# Designing a nanobody against a RelE/ParE family toxin

A tryptophan, with its broad aromatic ring, was the most distinctive residue of a largely helical site on the target, a type II toxin-antitoxin system RelE/ParE family toxin from Flavobacteriales. The binder was a 119-residue nanobody. All structures and binding effects described here were computed, not measured, and may be mistaken.

Target sequence: MDYKISREAQNDMEHIWLYTLKTWSAKQADLYYNLLIDAIEDLAQNPTQGIDYSRVREGYYKAKMKSHFIFYRIKEDENCIEIIRILHQQMDIDTHLRSE

Starting nanobody: QVQLQESGGGLVQAGGSLRLSCAASGISIINIIAAWYRQTPGKQRERIAIISSEGMGIYVDSVKGRFTISRDDAKNTMYLQMNSLIPEDTAVYYCNLLKLPRKKPPDFWGRGTQVTVSS

The predicted pose of the binder on its target:
């Protein structure tokens, strides 16, 4: 499948990159960002590998990458996945998914 | 062709203010991270401020509280408001646009504008 990154998820990735740049280095920020992209591409190739998260949010899947969860939906009519949010595992997930 | 044009530099007395502008052409700044760097002779170019695509500013300690980075996506322009200037702020100031990184992201630089702060 193809993938689409929502505006909210693009902002999540940017914030992660900026935080990593400020805290560690440009090299670490690029490495972690590339790991996020690799994980998204892997999810597009095998969309059902994530955990069905429908009990919390109808139609959502959740996959873990390092310290973050990738939340996505499978859009079968468009033959793609949509990346909805990328949230740190220690965040209040329910609140952040609802507000975004 | 992408071009970045800095303006608004000059000579200013300590305690004064300047507003730098960076006008982009050949690329939209929408969804792009922007930054201001400065360089003194004989030293490495240092990043002093970053603005996220949503407008959140991040600053190094030496300018925090005195400088404000901002963006106007409709004018395809970003700004650096510099208040309470001190002689140590004397440098060439560069703007920078960085598309979200993959393995080797493209970035774009301006030509720089001189800021000189007299004591």
């Amino acid at each position: 499948m193809d993938y689409k990154i929502s505006r909210e998820a693009q902002n999540d990735m940017e914030h992660i990159w900026l935080y990593t740049l400020k805290t560690w280095s440009a090299k670490q920020a690029d490495l972690y960002y590339n790991l996020l992209i690799d994980a998204i591409e892997d999810l597009a190739q095998n969309p059902t590998q994530g955990i069905d998260y429908s009990r919390v949010r109808e139609g959502y899947y959740k996959a873990k990458m390092k310290s973050h969860f990738i939340f996505y939906r499978i859009k079968e009519d468009e033959n793609c996945i949509e990346i909805i949010r990328i949230l740190h595992q220690q965040m209040d997930i329910d609140t952040h998914l609802r507000s975004e | 062709q992408v071009q970045l044009q800095e303006s608004g530099g000059g000579l200013v007395q300590a305690g004064g203010s300047l507003r730098l502008s960076c006008a982009a052409s050949g690329i939209s700044i929408i969804n792009i991270i922007a930054a201001w760097y400065r360089q003194t002779p004989g030293k490495q170019r240092e990043r002093i401020a970053i603005i996220s695509s949503e407008g959140m500013g991040i600053y190094v300690d030496s300018v925090k509280g005195r400088f404000t980075i901002s963006r106007d996506d409709a004018k395809n322009t970003m700004y650096l408001q510099m208040n309470s200037l001190i002689p140590e702020d004397t440098a060439v100031y560069y703007c920078n646009l960085l598309k979200l990184p993959r393995k080797k992201p493209p970035d774009f630089w301006g030509r720089g504008t001189q800021v000189t702060v007299s004591s």

Residues were numbered sequentially along each chain, without an antibody numbering scheme. Each design was made from the best design so far and compared with it. The starting nanobody could not be placed reliably on the target.

1. R102D, in the nanobody's CDR3, reduced predicted binding and was dropped. It reversed a charge, but neither version had a dependable pose, so no contact could account for the loss.

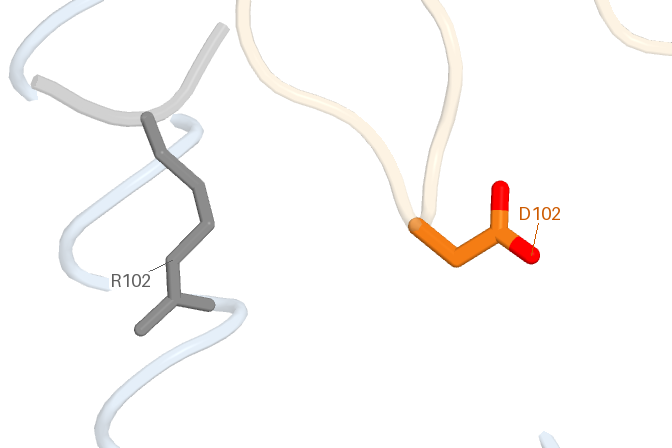
R102D with the old binder laid onto the new pose, the old side chain gray and the new one orange; target residues, blue in these close-ups, are too distant to appear. Dashes in these pictures mark polar contacts in a single prediction; a bond that most other predictions lack is treated as absent in the text.

2. K103N, also in CDR3, left predicted binding essentially unchanged and was not kept. A long, positive side chain became a short amide, and the nanobody's placement remained uncertain.

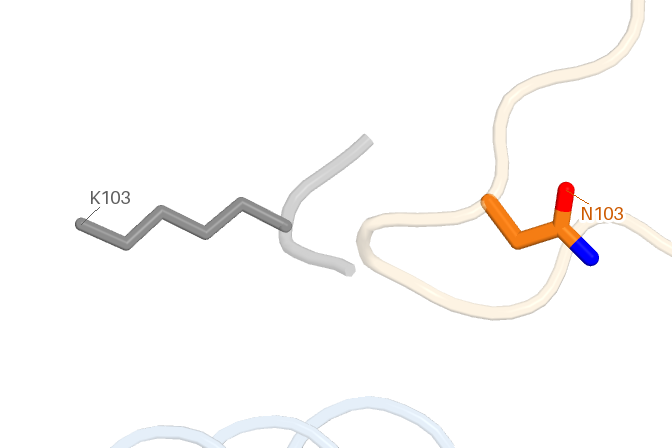
K103N with the old binder laid onto the new pose and no target residue near enough to draw.

3. N31M in CDR1 made no appreciable difference to predicted binding and was set aside. Methionine offered more nonpolar surface than asparagine, but no clear binding mode emerged.

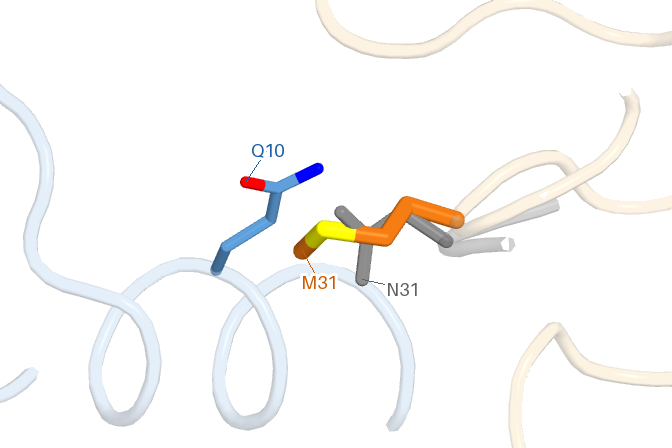
N31M, shown with target Q10.

4. I58R in CDR2 gave a predicted loss and was discarded. A branched hydrocarbon became a flexible, charged side chain; without a trustworthy pose, the cause of the loss was unclear.

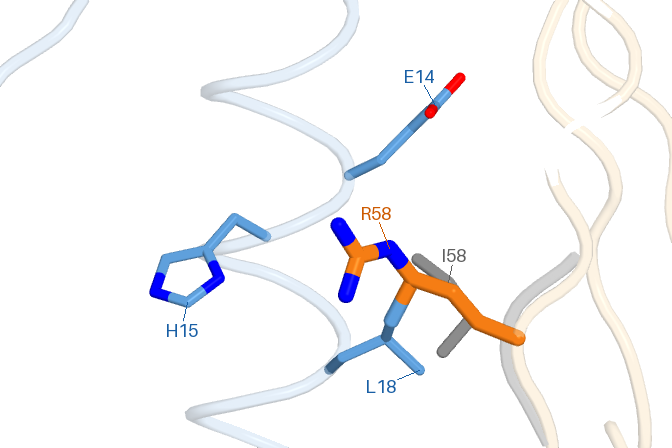
I58R near target E14, H15 and L18, with the old binder laid onto the new pose.

5. With I33T in CDR1, predicted binding was reduced, and the starting sequence was retained. Threonine is smaller and more polar than isoleucine, so lost nonpolar surface may have mattered, but there were no reliable contacts to check.

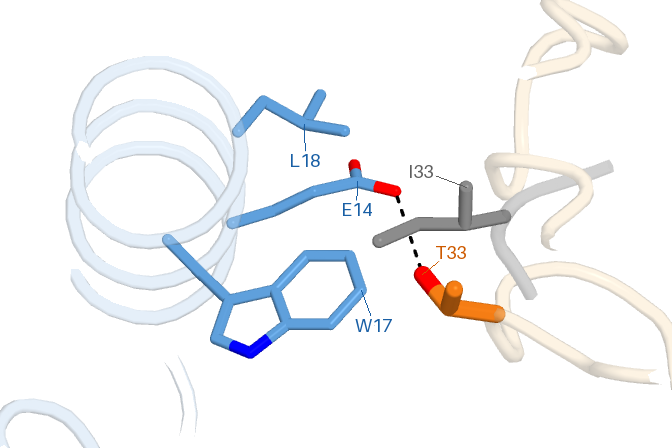
I33T, shown with target E14, W17 and L18.

6. P101I in CDR3 brought a predicted gain and became the best design so far. The nanobody now adopted a well-defined pose, with I101 resting against target Q10 and its backbone hydrogen-bonding to target Y33. Proline restricts the backbone and lacks an amide hydrogen, so its removal may have let the loop settle against the target.

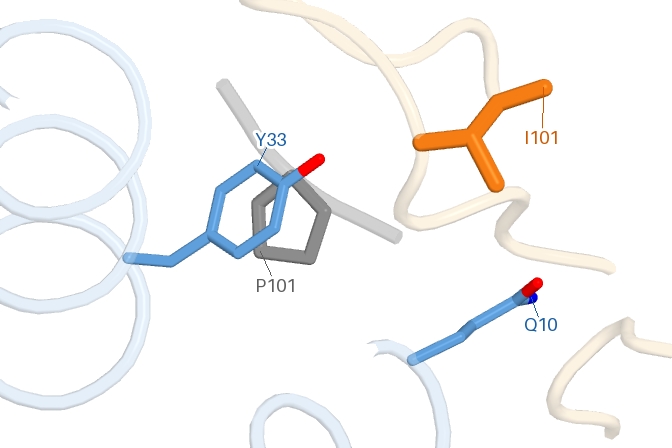
P101I near target Q10 and Y33, with the old binder laid onto the new pose.

7. G57I in CDR2 improved predicted binding and was carried forward. Neither residue made lasting contact with the target, but new packing appeared elsewhere: binder M56 against target L18, I58 against K22, and L100 against E14. The effect was probably indirect, perhaps through stiffening of the loop once the flexible glycine was gone.

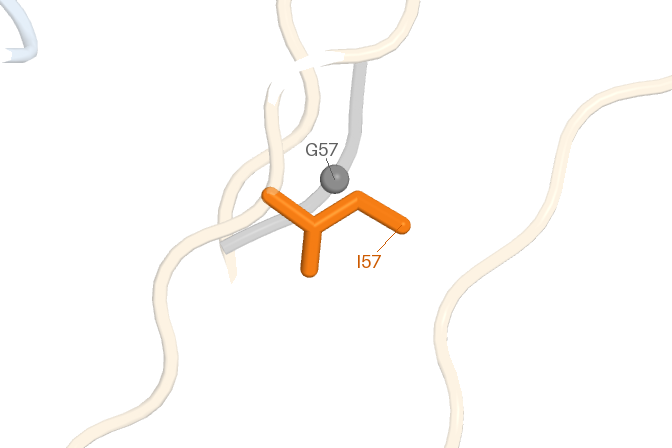
G57I, with no target residue within drawing range.

8. K103H produced a predicted loss and was not adopted. The lysine had lain against target N34 and I37 and formed a salt bridge with D38. Histidine kept the I37 contact, lost the packing on N34 and offered D38 a hydrogen bond instead. Since histidine is mostly uncharged at neutral pH, losing the charge pair was a plausible cost.

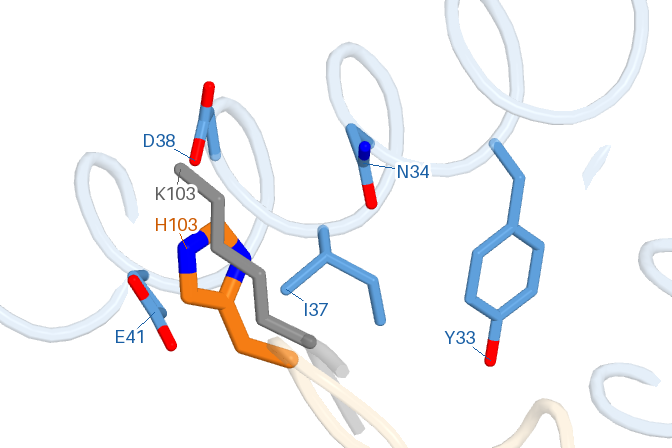
K103H among target Y33, N34, I37, D38 and E41.

9. Combining K103H with P105R in CDR3 improved predicted binding, and both were kept. Binder P105 had rested on target Y33, whereas R105 lay against W17 and D30 and formed a salt bridge with D30. H103 again traded the D38 salt bridge for a hydrogen bond, and met N34 through packing and a backbone hydrogen bond. Elsewhere, backbone bonding to target Y33 passed from binder I101 and R102 to L100, binder I33 replaced I50 against target L18, and M56 reached target H15. As K103H alone had been unfavorable, the gain pointed to P105R, whose long side chain could both cover the tryptophan and pair with the acid.

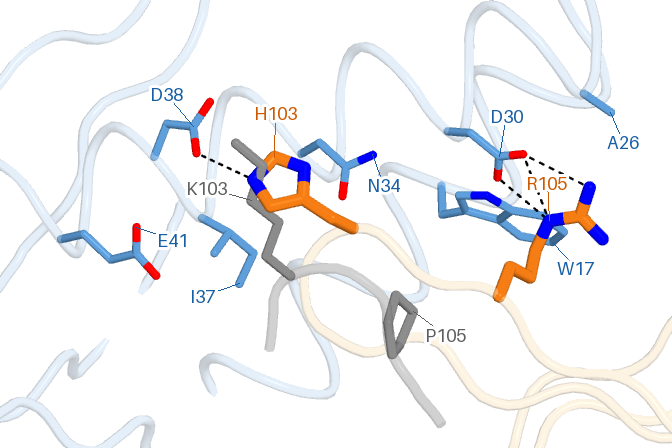
K103H and P105R, shown with target W17, D30, N34, I37, D38 and E41.

10. Predicted binding was reduced by H103L, so histidine stayed. Leucine preserved both the packing and the backbone bond with target N34, but could not hydrogen-bond to D38. This suggested that the carboxylate was better served by a donor than by a hydrocarbon. Binder I50 also took over from I33 against target L18.

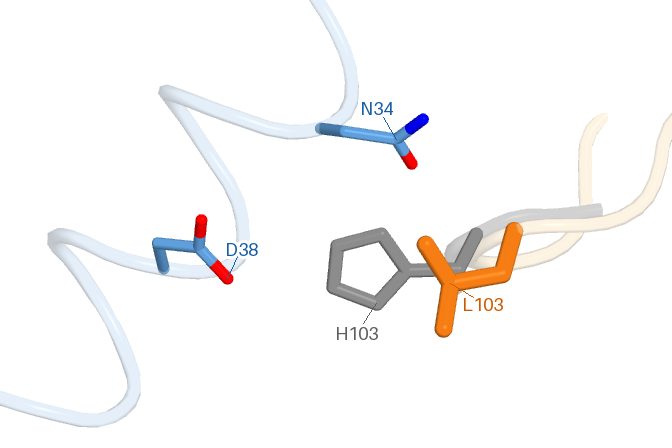
H103L beside target N34 and D38.

11. R105M led to a predicted loss and was abandoned. Methionine touched target D30 and Y33, but gave up the arginine's salt bridge and its packing on W17. Binder H103 also lost its hydrogen bond to target D38, and I50 again replaced I33 at L18. A long side chain without the charge appeared insufficient here.

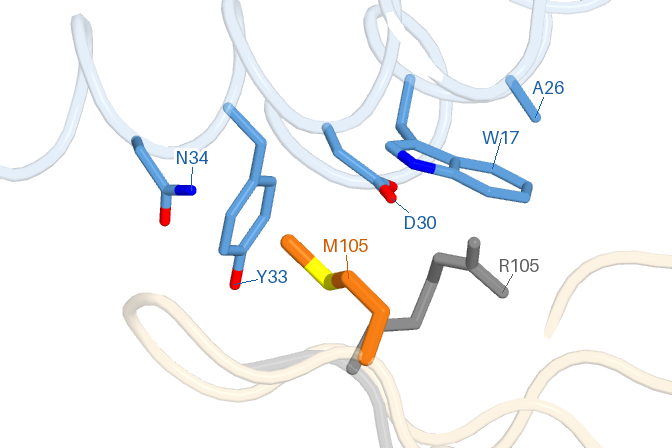
R105M, shown with target W17, D30, Y33 and N34.

12. The CDR3 mutations L100R, I101L, R102K and K104P together caused a large predicted loss and were all dropped. The pose was no longer reliable. Previously, binder L100 had packed against target E14, W17 and Y33, and R102 had lain on I37 and paired with E41, while I101 and K104 only grazed the surface. A charge among the aromatic rings or a proline constraining the loop could have been responsible, but neither was tested alone.

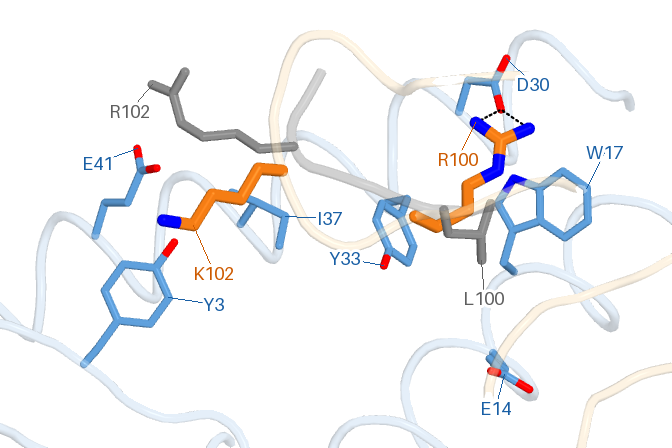
L100R and R102K, shown with target E14, W17, Y33, I37 and E41.

13. L98I, I101L and K104Q, all in CDR3, yielded a predicted gain and formed the new best design so far. Binder I98 packed against target W17 just as leucine had, and positions 101 and 104 stayed at the fringe of the interface. Binder E54 even lost a hydrogen bond to target N11, so the contacts did not explain the gain. The result did suggest that I101L alone had not caused the previous design's collapse.

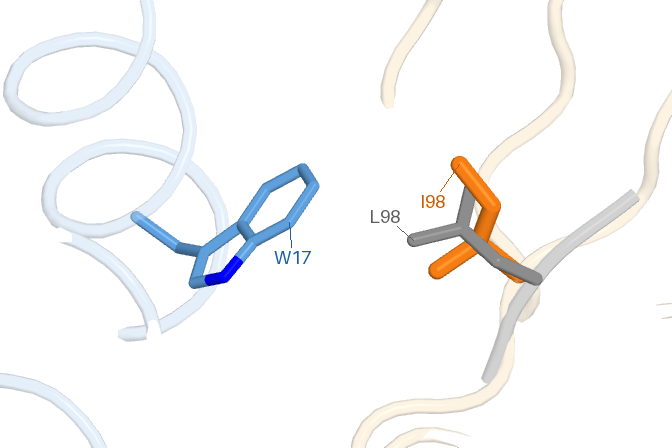
L98I beside target W17.

14. After N31P, M56E and R102P, one in each CDR, predicted binding was about the same, and the set was not kept. Binder position 31 remained peripheral. E56 retained the methionine's contact with target L18 and hydrogen-bonded to H15 instead of packing on it. P102 kept the I37 contact but lost the salt bridge to E41. Binder E54 regained its bond to target N11, H103 shifted its packing from N34 to I37, and I50 displaced I33 at L18. Gains and losses may have cancelled.

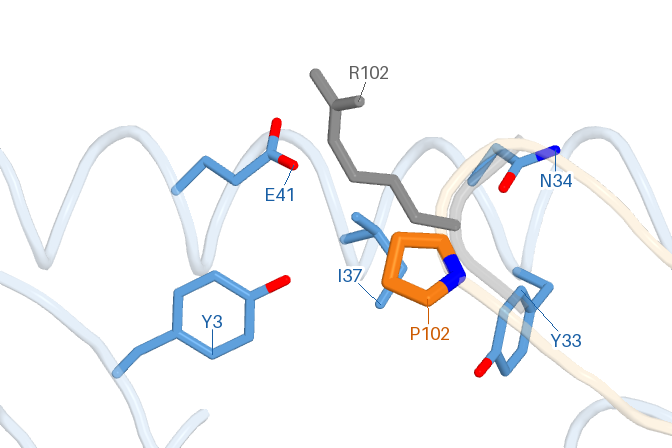
R102P, shown with target Y33, N34, I37 and E41.

15. R105N sharply reduced predicted binding, and arginine was retained. Asparagine still touched target D30 and hydrogen-bonded to it, but the salt bridge and the W17 contact disappeared, as did the backbone bond between binder L100 and target Y33. Together with R105M, this implied that the position needed both reach and positive charge. Binder I50 again replaced I33 at L18, a swap seen with too varied a range of outcomes to explain this one.

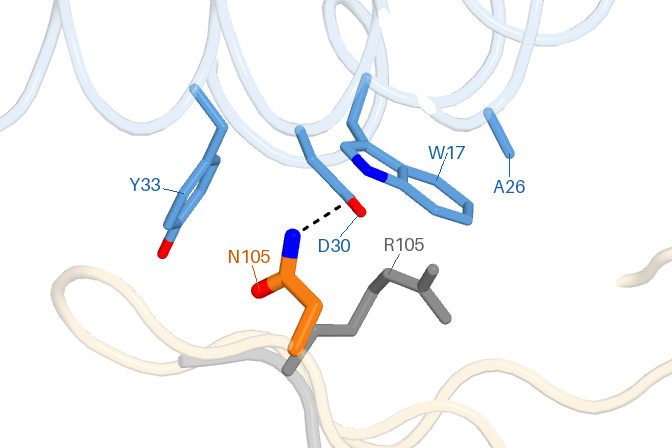
R105N near target W17, D30 and Y33.

16. I33L in CDR1, E54Q and G55L in CDR2, and R102P in CDR3 together improved predicted binding and were retained. Binder L33 stayed against target E14 and W17, leaving L18 to I50. Q54 added a hydrogen bond to the existing contact with target N11, and binder S52 gained packing on E14, while position 55 still had no persistent partner. P102 again kept I37 but lost the E41 salt bridge, and H103 moved its packing from N34 to I37. Removing a negative charge near target E14 may have helped, but no single mutation could be credited.

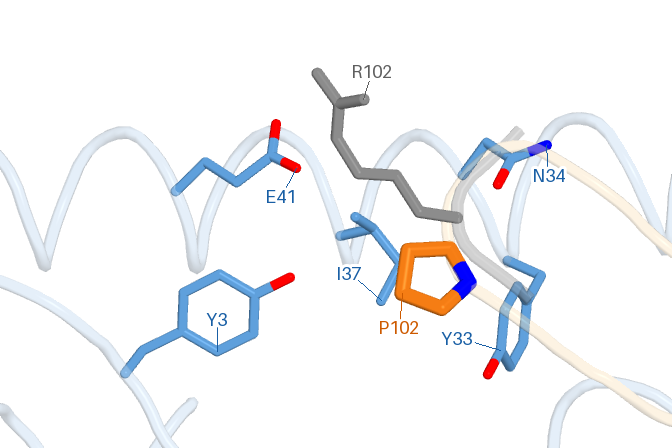
R102P, shown with target Y3, Y33, N34, I37 and E41.

Design 16 was the best overall, with a confidently modelled interface and predicted binding far better than at the start. It carried I33L, E54Q, G55L, G57I, L98I, P101L, R102P, K103H, K104Q and P105R.

Final nanobody: QVQLQESGGGLVQAGGSLRLSCAASGISIINILAAWYRQTPGKQRERIAIISSQLMIIYVDSVKGRFTISRDDAKNTMYLQMNSLIPEDTAVYYCNLIKLLPHQRPDFWGRGTQVTVSS

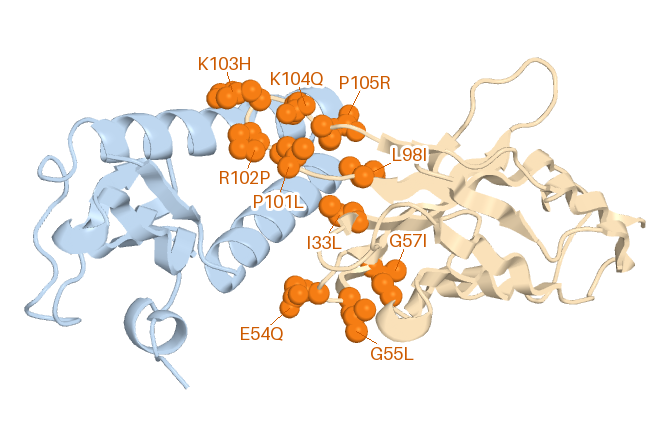
The final complex, with the target pale blue, the binder pale orange and side chains that differ from the start as orange spheres.

The predictions favored a nonpolar cover over target W17, L18 and Y33, supplied by binder L33, I50, M56, I58, I98 and L100, with framework R47 resting on target L21. Around it they favored polar partners: binder S53 hydrogen-bonding to target E14, Q54 to N11, and a donor at 103, finally histidine, to D38 and E41. The clearest preference was for arginine at 105, lying against W17 and paired with D30. Position 102 kept contact with target I37, but its salt bridge appeared dispensable. The predictions argued against a neutral side chain at 105, leucine at 103, a return to proline at 101 or glycine at 57 and, more tentatively, polar or charged residues at binder positions 33, 58 and 100.